# Edits to a nanobody against a thioredoxin-like fold protein

The target is a thioredoxin-like fold domain-containing protein from unclassified Candidatus Peregrinibacteria.

Target sequence: MTTFEVISADCPLCRTTLKTLRSAIEKRGCGCKVVEHRCQGDECCEPAKSHDVKAVPTVIRDGKTVHVGKLTQQEAEALLPSR

Starting nanobody, numbered sequentially: QVQLVESGGGLVQAGGSLRLSCAVSGRTVGDYITGWFRQAPGKEREFVATIKAGSTSTLYADSVKGRFTISRDTAKNMVFLQMNSLKIEDTALYYCAVPKNGDYYFVIGEELYDYWGQGTQVTVSS

Here is the predicted structure of the unmutated complex.
Amino acid sequence: MTTFEVISADCPLCRTTLKTLRSAIEKRGCGCKVVEHRCQGDECCEPAKSHDVKAVPTVIRDGKTVHVGKLTQQEAEALLPSR
Amino acid sequence: QVQLVESGGGLVQAGGSLRLSCAVSGRTVGDYITGWFRQAPGKEREFVATIKAGSTSTLYADSVKGRFTISRDTAKNMVFLQMNSLKIEDTALYYCAVPKNGDYYFVIGEELYDYWGQGTQVTVSS
């Protein structure tokens, strides 16, 4: 089972990224899990520190950073595991 | 074309203060993240502070928290770094920088910044 962790904040770019990733997962039907780690205010949250995250939003797949910044639909589909 | 010019560096005794300025042209500072970085002799360039587009939200490196304050003046199209309680280890060449686009809420990785100034030297003496 593939697990995505999204390091986010309360911002439109982060909401769009999560929506796009979840949409791609639903379309593929991969049974992938999405976990959001939302940083409060301007402080880095513990998951961001533990993953050495350099920007928000950041997408982590199975413990490895796979995308940094806003995620497009095409980029989200490319991050999913092979069928 | 985006250009950034830092100023305000100089020689200061430990415990003193300096205010750095970053004048931005070719871009409105309120619309983009602006970051400050520094590079001490023989070290890699490191993140100091960032101020986010469209907000007053800021983020600081642990080494400068409580001593440094980043701010912007959108009317003058400038970003500032107020440095208080300066230490010898703050001696470095200080750079301001902005990313090419607005795909980020905040950025601390230097590799994600595309436009850089030439830097302004801050030297802290005992």
């Amino acid at each position: 089972m593939t697990t995505f962790e999204v390091i986010s904040a309360d911002c439109p770019l982060c909401r769009t990224t999560l929506k796009t990733l979840r949409s791609a997962i639903e379309k593929r039907g991969c049974g992938c899990k999405v976990v959001e780690h939302r940083c409060q205010g301007d402080e880095c949250c513990e998951p961001a520190k533990s993953h050495d995250v350099k920007a928000v939003p950041t997408v982590i797949r199975d413990g490895k950073t796979v995308h940094v910044g806003k995620l497009t639909q095409q980029e989200a589909e490319a991050l999913l595991p092979s069928r | 074309q985006v250009q950034l010019v830092e100023s305000g560096g100089g020689l200061v005794q430990a415990g003193g203060s300096l205010r750095l300025s970053c004048a931005v042209s070719g871009r409105t500072v309120g619309d983009y993240i602006t970051g400050w970085f520094r590079q001490a002799p023989g070290k890699e360039r490191e993140f100091v502070a960032t101020i986010k587009a469209g907000s007053t939200s800021t983020l600081y490196a642990d080494s400068v928290k409580g001593r440094f304050t980043i701010s912007r003046d959108t009317a003058k199209n400038m970003v500032f770094l107020q440095m208080n309680s300066l230490k010898i280890e703050d001696t470095a060449l200080y750079y301001c920088a902005v990313p090419k686009n607005g795909d980020y809420y905040f950025v601390i990785g230097e590799e994600l910044y595309d436009y850089w100034g030439q830097g302004t030297q801050v030297t802290v003496s005992s």

Every structure and outcome here is a computed prediction, with nothing measured in a laboratory.

1. Binder Glu111, in CDR3, changes to Trp. Its original contacts are unknown because the starting design has no reliable placement on the target. The mutant is predicted to underperform that design, the running best, in binding. It cannot be placed reliably either, so no contact explains the decline, and the edit is dropped.

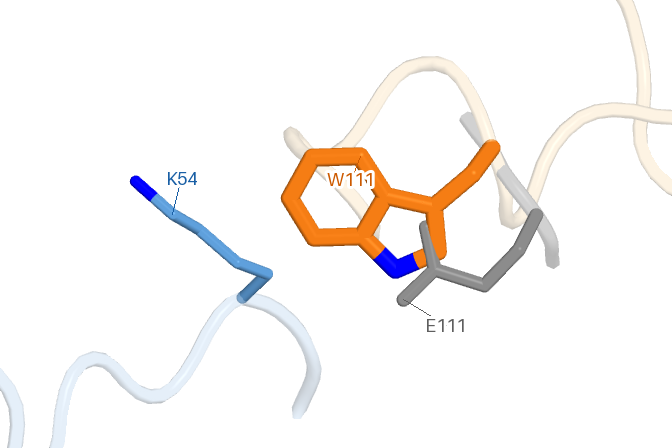
Glu111 to Trp is shown with target Lys54, with the old side chain gray, the new one orange and the target blue. Dashes in these pictures mark polar contacts in a single prediction; the text goes by what most predictions agree on, which may be fewer bonds.

2. Binder Gly54 in CDR2 changes to Phe, and Phe106 in CDR3 to Trp; neither has assignable contacts beforehand. This mutant is modelled as a far stronger binder and becomes the running best. A defined complex emerges: Phe54 rests against target Leu13, while Trp106 contacts target Cys44, Lys54, Ala55 and Val56 and forms a backbone hydrogen bond with Val56. The added aromatic surface probably anchors both loops, although neither edit can be credited alone.

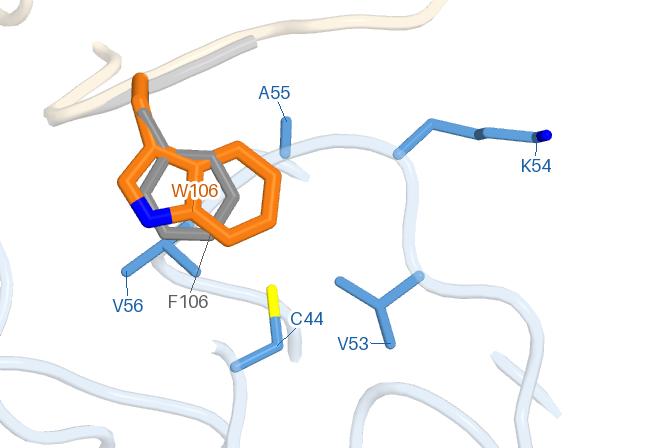
Phe106 to Trp is shown with target Cys44 and Val53 through Val56.

3. Binder Thr58 in CDR2, which grazes target Asp42, changes to Ile, and Val107 in CDR3, which lies against target Ala55, to Ser. Predicted affinity falls sharply, and both edits are discarded. The binder no longer has a dependable placement. Polar serine may suit the alanine methyl group poorly, but the CDR2 edit could also be responsible.

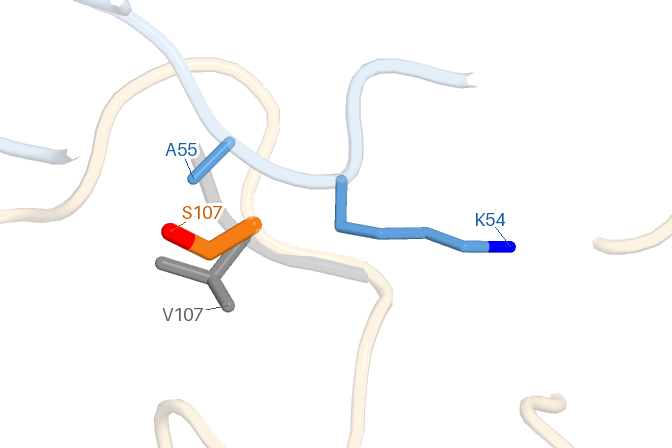
Val107 to Ser is overlaid on the earlier design's pose, with target Lys54 and Ala55.

4. Binder Lys52 in CDR2 changes to Tyr. The lysine forms a hydrogen bond to the backbone of target Gly41 and a salt bridge with target Asp42. Binding is expected to fall, so lysine stays. Tyrosine replaces both interactions with a hydrogen bond to the Asp42 backbone, and its neutral ring probably suits this acidic loop less well than a flexible, charged amine.

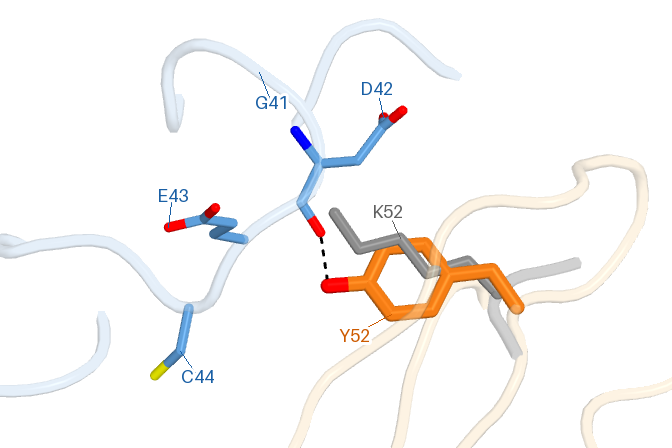
Lys52 to Tyr is shown with target Gly41 through Cys44.

5. Binder Ser57 in CDR2, hydrogen-bonded to target Asp42, changes to Gly. With this edit, computed affinity rises, and the mutant becomes the running best. Glycine makes no persistent target contact, but binder Phe54 now also reaches target Pro12. A more flexible backbone may let CDR2 settle well enough to outweigh the lost bond.

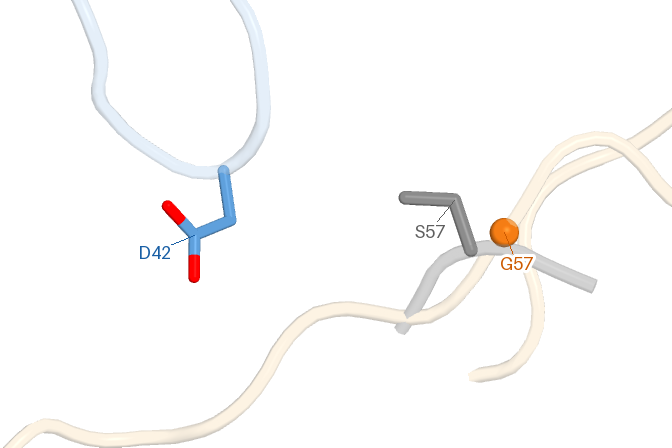
Ser57 to Gly is shown with target Asp42.

6. Binder Phe54, which touches target Pro12 and Leu13, changes to Met, and Trp106, which covers target Lys54 through Val56, to Phe. The mutant is predicted to bind far less well than the running best and is set aside. Met54 finds no steady partner, and Phe106 keeps only the packing and backbone bond with Val56. Reduced aromatic contact is a likely cause, though the two effects cannot be separated.

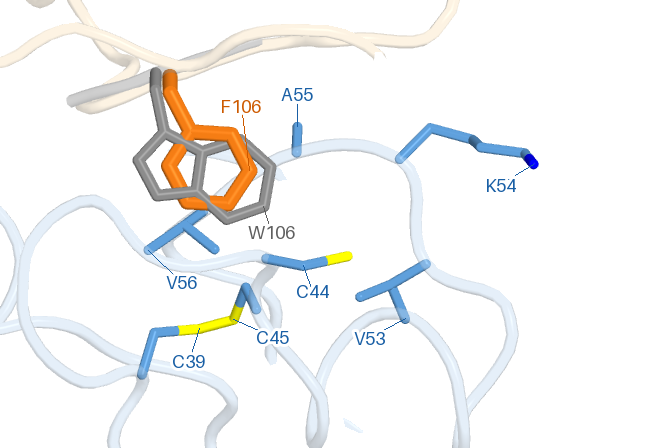
Trp106 to Phe is shown with target residues including Cys44 and Val53 through Val56.

7. Binder Trp106 changes to Phe and Val107 to Thr, where the old side chains together cover target Lys54 through Val56. The result is modelled as a much weaker binder and is not kept. Phe106 touches target Cys44 and Val56 but misses Lys54 and Ala55. Thr107 still meets Ala55 and bonds to the Lys54 backbone, while binder Gly109 loses its own bond there. The smaller ring, the rearranged bonding or both may be responsible.

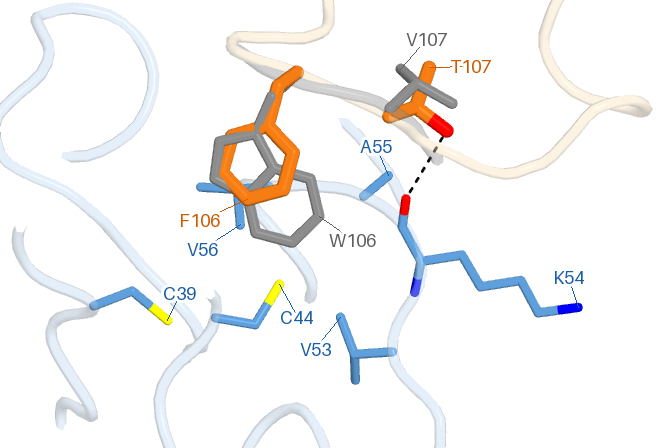
Trp106 to Phe and Val107 to Thr are shown with target residues including Cys44 and Lys54 through Val56.

8. Binder Lys52 changes to Tyr again, now in the Gly57 background, where the lysine bonds only to the target Gly41 backbone. Predicted affinity falls steeply, and lysine is retained. Tyrosine again bonds to the target Asp42 backbone. Binder Leu59 gains contact with target Cys44, but Phe54 leaves target Pro12 and Leu13, suggesting that the new ring displaces CDR2.

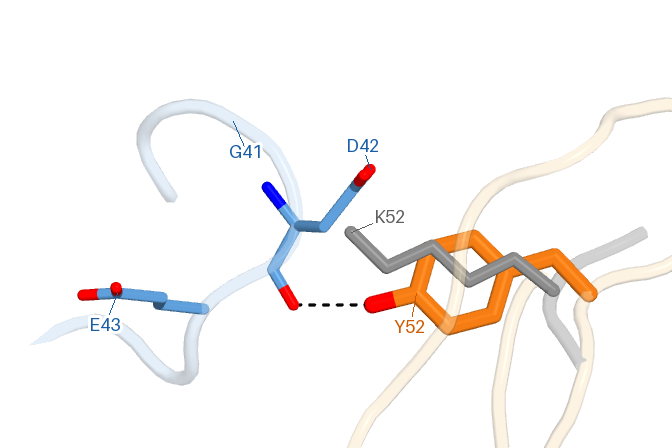
Lys52 to Tyr is shown with target Gly41, Asp42 and Glu43.

9. Binder Tyr104 in CDR3, which sits against target Ala55, Val68 and Gly69, changes to Phe. Binding is expected to hold about level, and the running best is unchanged. Phenylalanine keeps those contacts, and binder Leu112 also reaches Val68. The hydroxyl appears dispensable on this largely nonpolar patch.

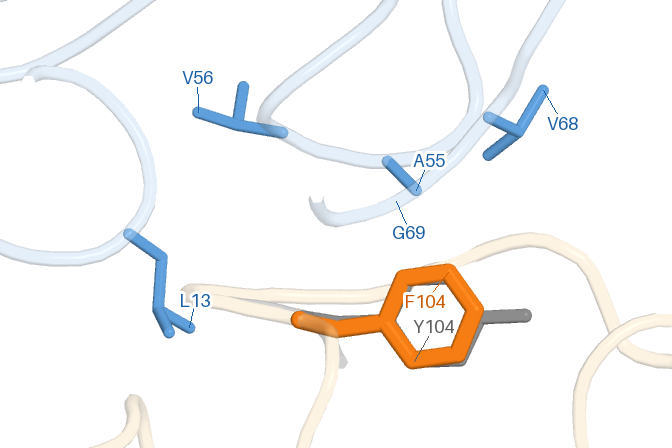
Tyr104 to Phe is shown with target Leu13, Ala55, Val56, Val68 and Gly69.

10. Binder Ile108 in CDR3, which touches target Lys54 and shares a backbone hydrogen bond with it, changes to Leu. With this edit, computed affinity falls, so isoleucine stays. Leucine preserves both interactions and also meets target Cys44. The contacts do not explain the decline, though isoleucine's beta branching may better support an extended backbone.

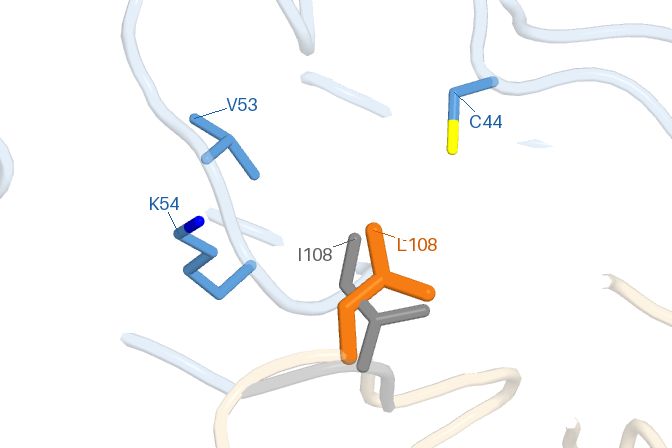
Ile108 to Leu is shown with target Cys44, Val53 and Lys54.

11. Binder Tyr105 in CDR3 changes to Arg. The tyrosine contacts target Ala9, Cys11 and Val56 and pairs with the Val56 backbone. The mutant falls far short of the running best in predicted binding and is dropped. Arginine keeps all but the Ala9 contact, while binder Phe54 loses target Pro12 and Leu13. A flexible, charged chain probably fills this nonpolar site poorly.

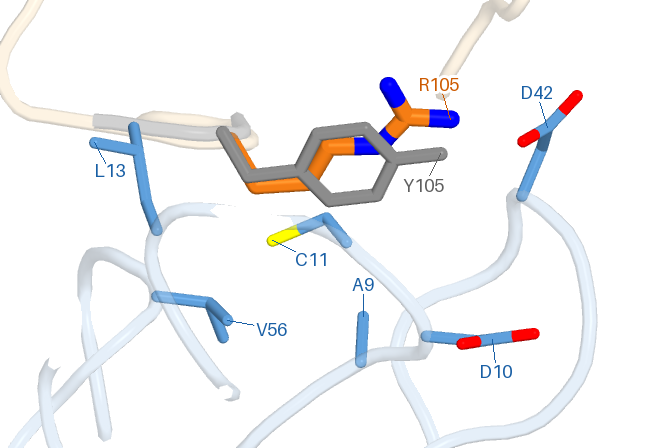
Tyr105 to Arg is shown with target residues including Ala9, Cys11 and Val56.

12. Binder Lys52, bonded to the target Gly41 backbone, changes to Arg, and Phe54, against target Pro12 and Leu13, to Val. This mutant is modelled as a weaker binder and is not carried forward. Neither new residue holds a target contact. Valine may be too short, and arginine may not reproduce lysine's bonding geometry, but neither effect is isolated.

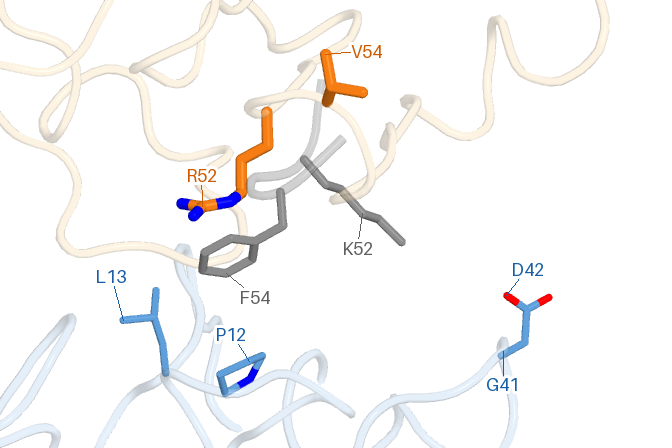
Lys52 to Arg and Phe54 to Val are shown with target Pro12, Leu13, Gly41 and Asp42.

13. Binder Lys52, the partner of target Gly41, changes to Ile, and Tyr104, which covers target Ala55, Val68 and Gly69, to Gly. Predicted affinity drops greatly, and the running best stands. No reliable complex remains. Removing the amine, removing the ring or loosening CDR3 with glycine could each contribute.

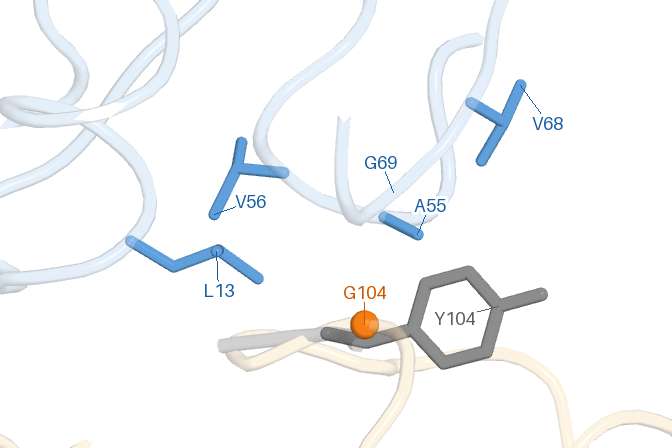
Tyr104 to Gly is shown with target Leu13, Ala55, Val56, Val68 and Gly69.

14. Binder Tyr104, on target Ala55, Val68 and Gly69, changes to Leu, and Tyr105, on target Ala9, Cys11 and Val56, to Asp. Binding is expected to fall sharply, so both tyrosines stay. Leu104 loses Ala55, Asp105 loses Ala9, and binder Phe54 parts from target Pro12 and Leu13. Smaller side chains and a charge against nonpolar surface plausibly explain the combined effect.

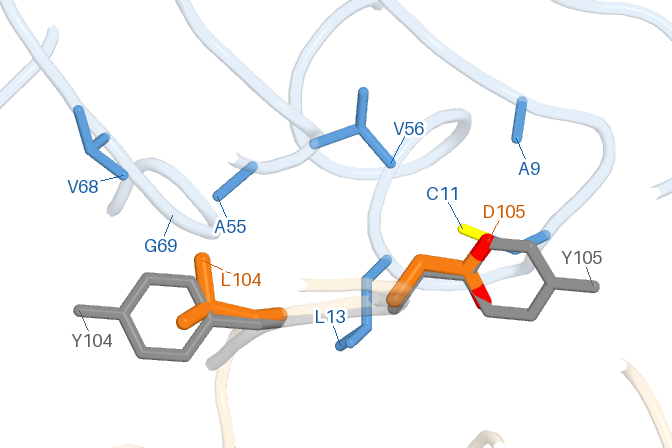
Tyr104 to Leu and Tyr105 to Asp are shown with target residues including Ala9, Cys11, Ala55 and Val68.

15. Binder Asp103 in CDR3, which lies against target Lys70 and pairs with its backbone, changes to Glu. With this edit, computed affinity falls greatly, and aspartate is kept. The backbone bond survives, but packing with Lys70 disappears, as does contact between binder Phe54 and target Pro12. Since the charge is unchanged, the longer side chain probably fits less well.

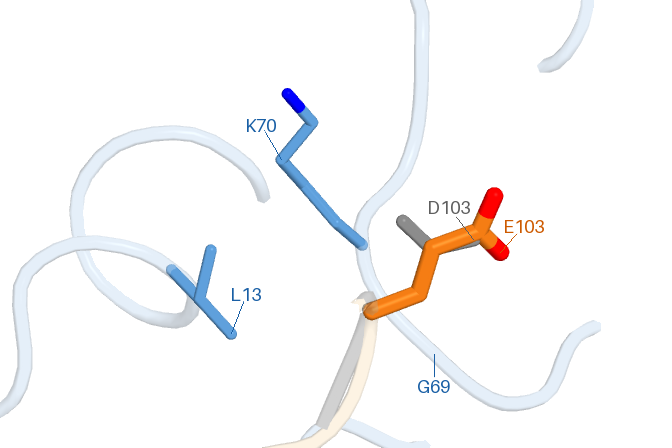
Asp103 to Glu is shown with target Leu13, Gly69 and Lys70.

16. Binder Ile33 in CDR1, which has no lasting target contact, changes to Pro. The mutant is predicted to outperform the running best in binding and replaces it. Proline makes no steady contact either, and binder Phe54 loses target Pro12, so the contacts do not explain the gain. Proline's restricted backbone may help organize the neighboring loops.

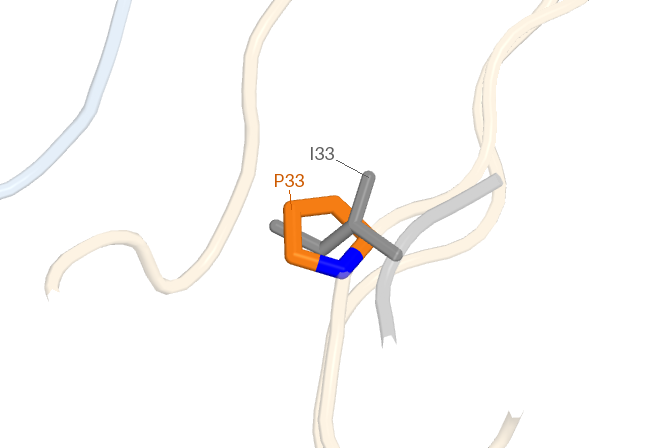
Ile33 to Pro is shown, with no target residue near enough to draw.

17. Binder Trp106, which spans target Cys44, Lys54, Ala55 and Val56, changes to Val. This mutant is modelled as a far weaker binder and is discarded. Valine retains only the packing and backbone bond with Val56. Because the edit stands alone, it suggests that the broad indole ring supplies contact that backbone pairing cannot replace.

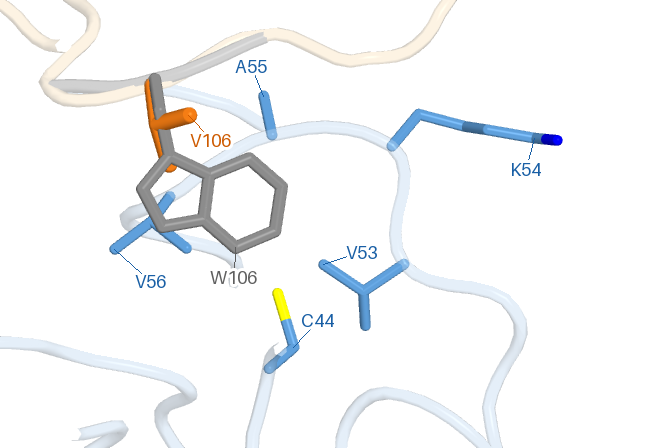
Trp106 to Val is shown with target Cys44 and Val53 through Val56.

18. Binder Trp106, with those same original contacts, changes to Asp. Predicted affinity falls steeply, and tryptophan remains. The binder can no longer be positioned with confidence. Aspartate probably both leaves the site unfilled and brings a charge that is costly to bury.

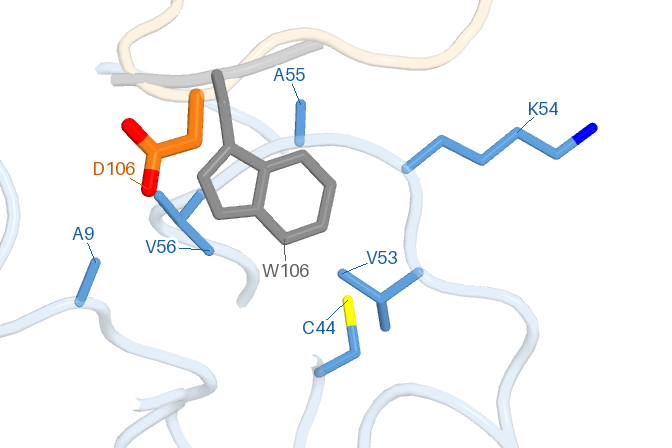
Trp106 to Asp is shown with target Ala9, Cys44 and Val53 through Val56.

19. Binder Gly109 in CDR3, which shares a backbone hydrogen bond with target Lys54, changes to Ala. Binding is expected to stay about the same, and glycine is retained. Alanine trades the bond for packing against Lys54. Binder Trp106 gains target Ala48, while binder Tyr104 and Leu112 lose target Ala55 and Lys54, respectively. These changes may roughly cancel.

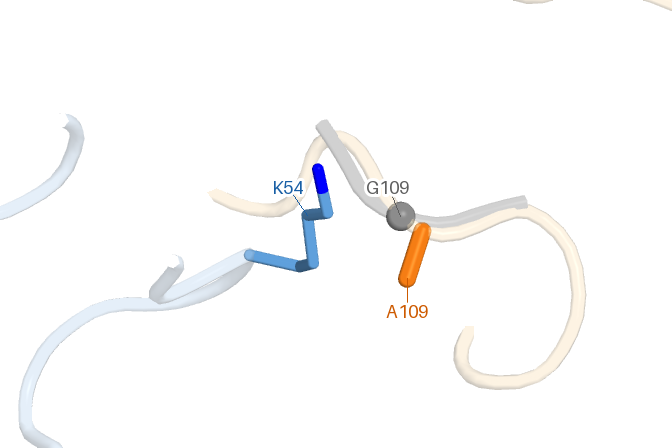
Gly109 to Ala is shown with target Lys54.

The best design overall carries Ile33 to Pro, Gly54 to Phe, Ser57 to Gly and Phe106 to Trp. It is predicted to bind far better than the start, with moderate confidence in the modelled interface.

Final sequence: QVQLVESGGGLVQAGGSLRLSCAVSGRTVGDYPTGWFRQAPGKEREFVATIKAFSTGTLYADSVKGRFTISRDTAKNMVFLQMNSLKIEDTALYYCAVPKNGDYYWVIGEELYDYWGQGTQVTVSS

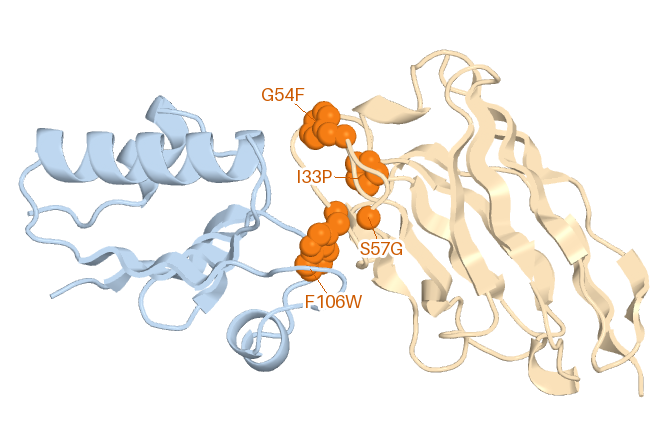
The final complex has the target in pale blue, the binder in pale orange and the side chains that differ from the start as orange spheres.

The predictions favor a binder whose CDR3 pairs with the target backbone at Lys54, Val56 and Lys70 and covers the adjacent nonpolar surface with rings. On the binder, this means Trp106, Tyr105 and either Tyr or Phe at 104, flanked by the short Asp103 and beta-branched Ile108, with Gly or Ala at 109. In CDR2, they favor Lys52 beside the target's acidic loop. Binder Phe54 against target Leu13 and binder Val107 against target Ala55 also appear useful, although neither position is edited alone. Binder Gly57 and Pro33 help without steady target contact, perhaps by shaping the loops.

The predictions disfavor shrinking or charging the binder's aromatic stretch from 104 to 106, and placing tyrosine at 52. Even the conservative edits Asp103 to Glu and Ile108 to Leu lower predicted binding, so side-chain shape appears to matter alongside chemical class.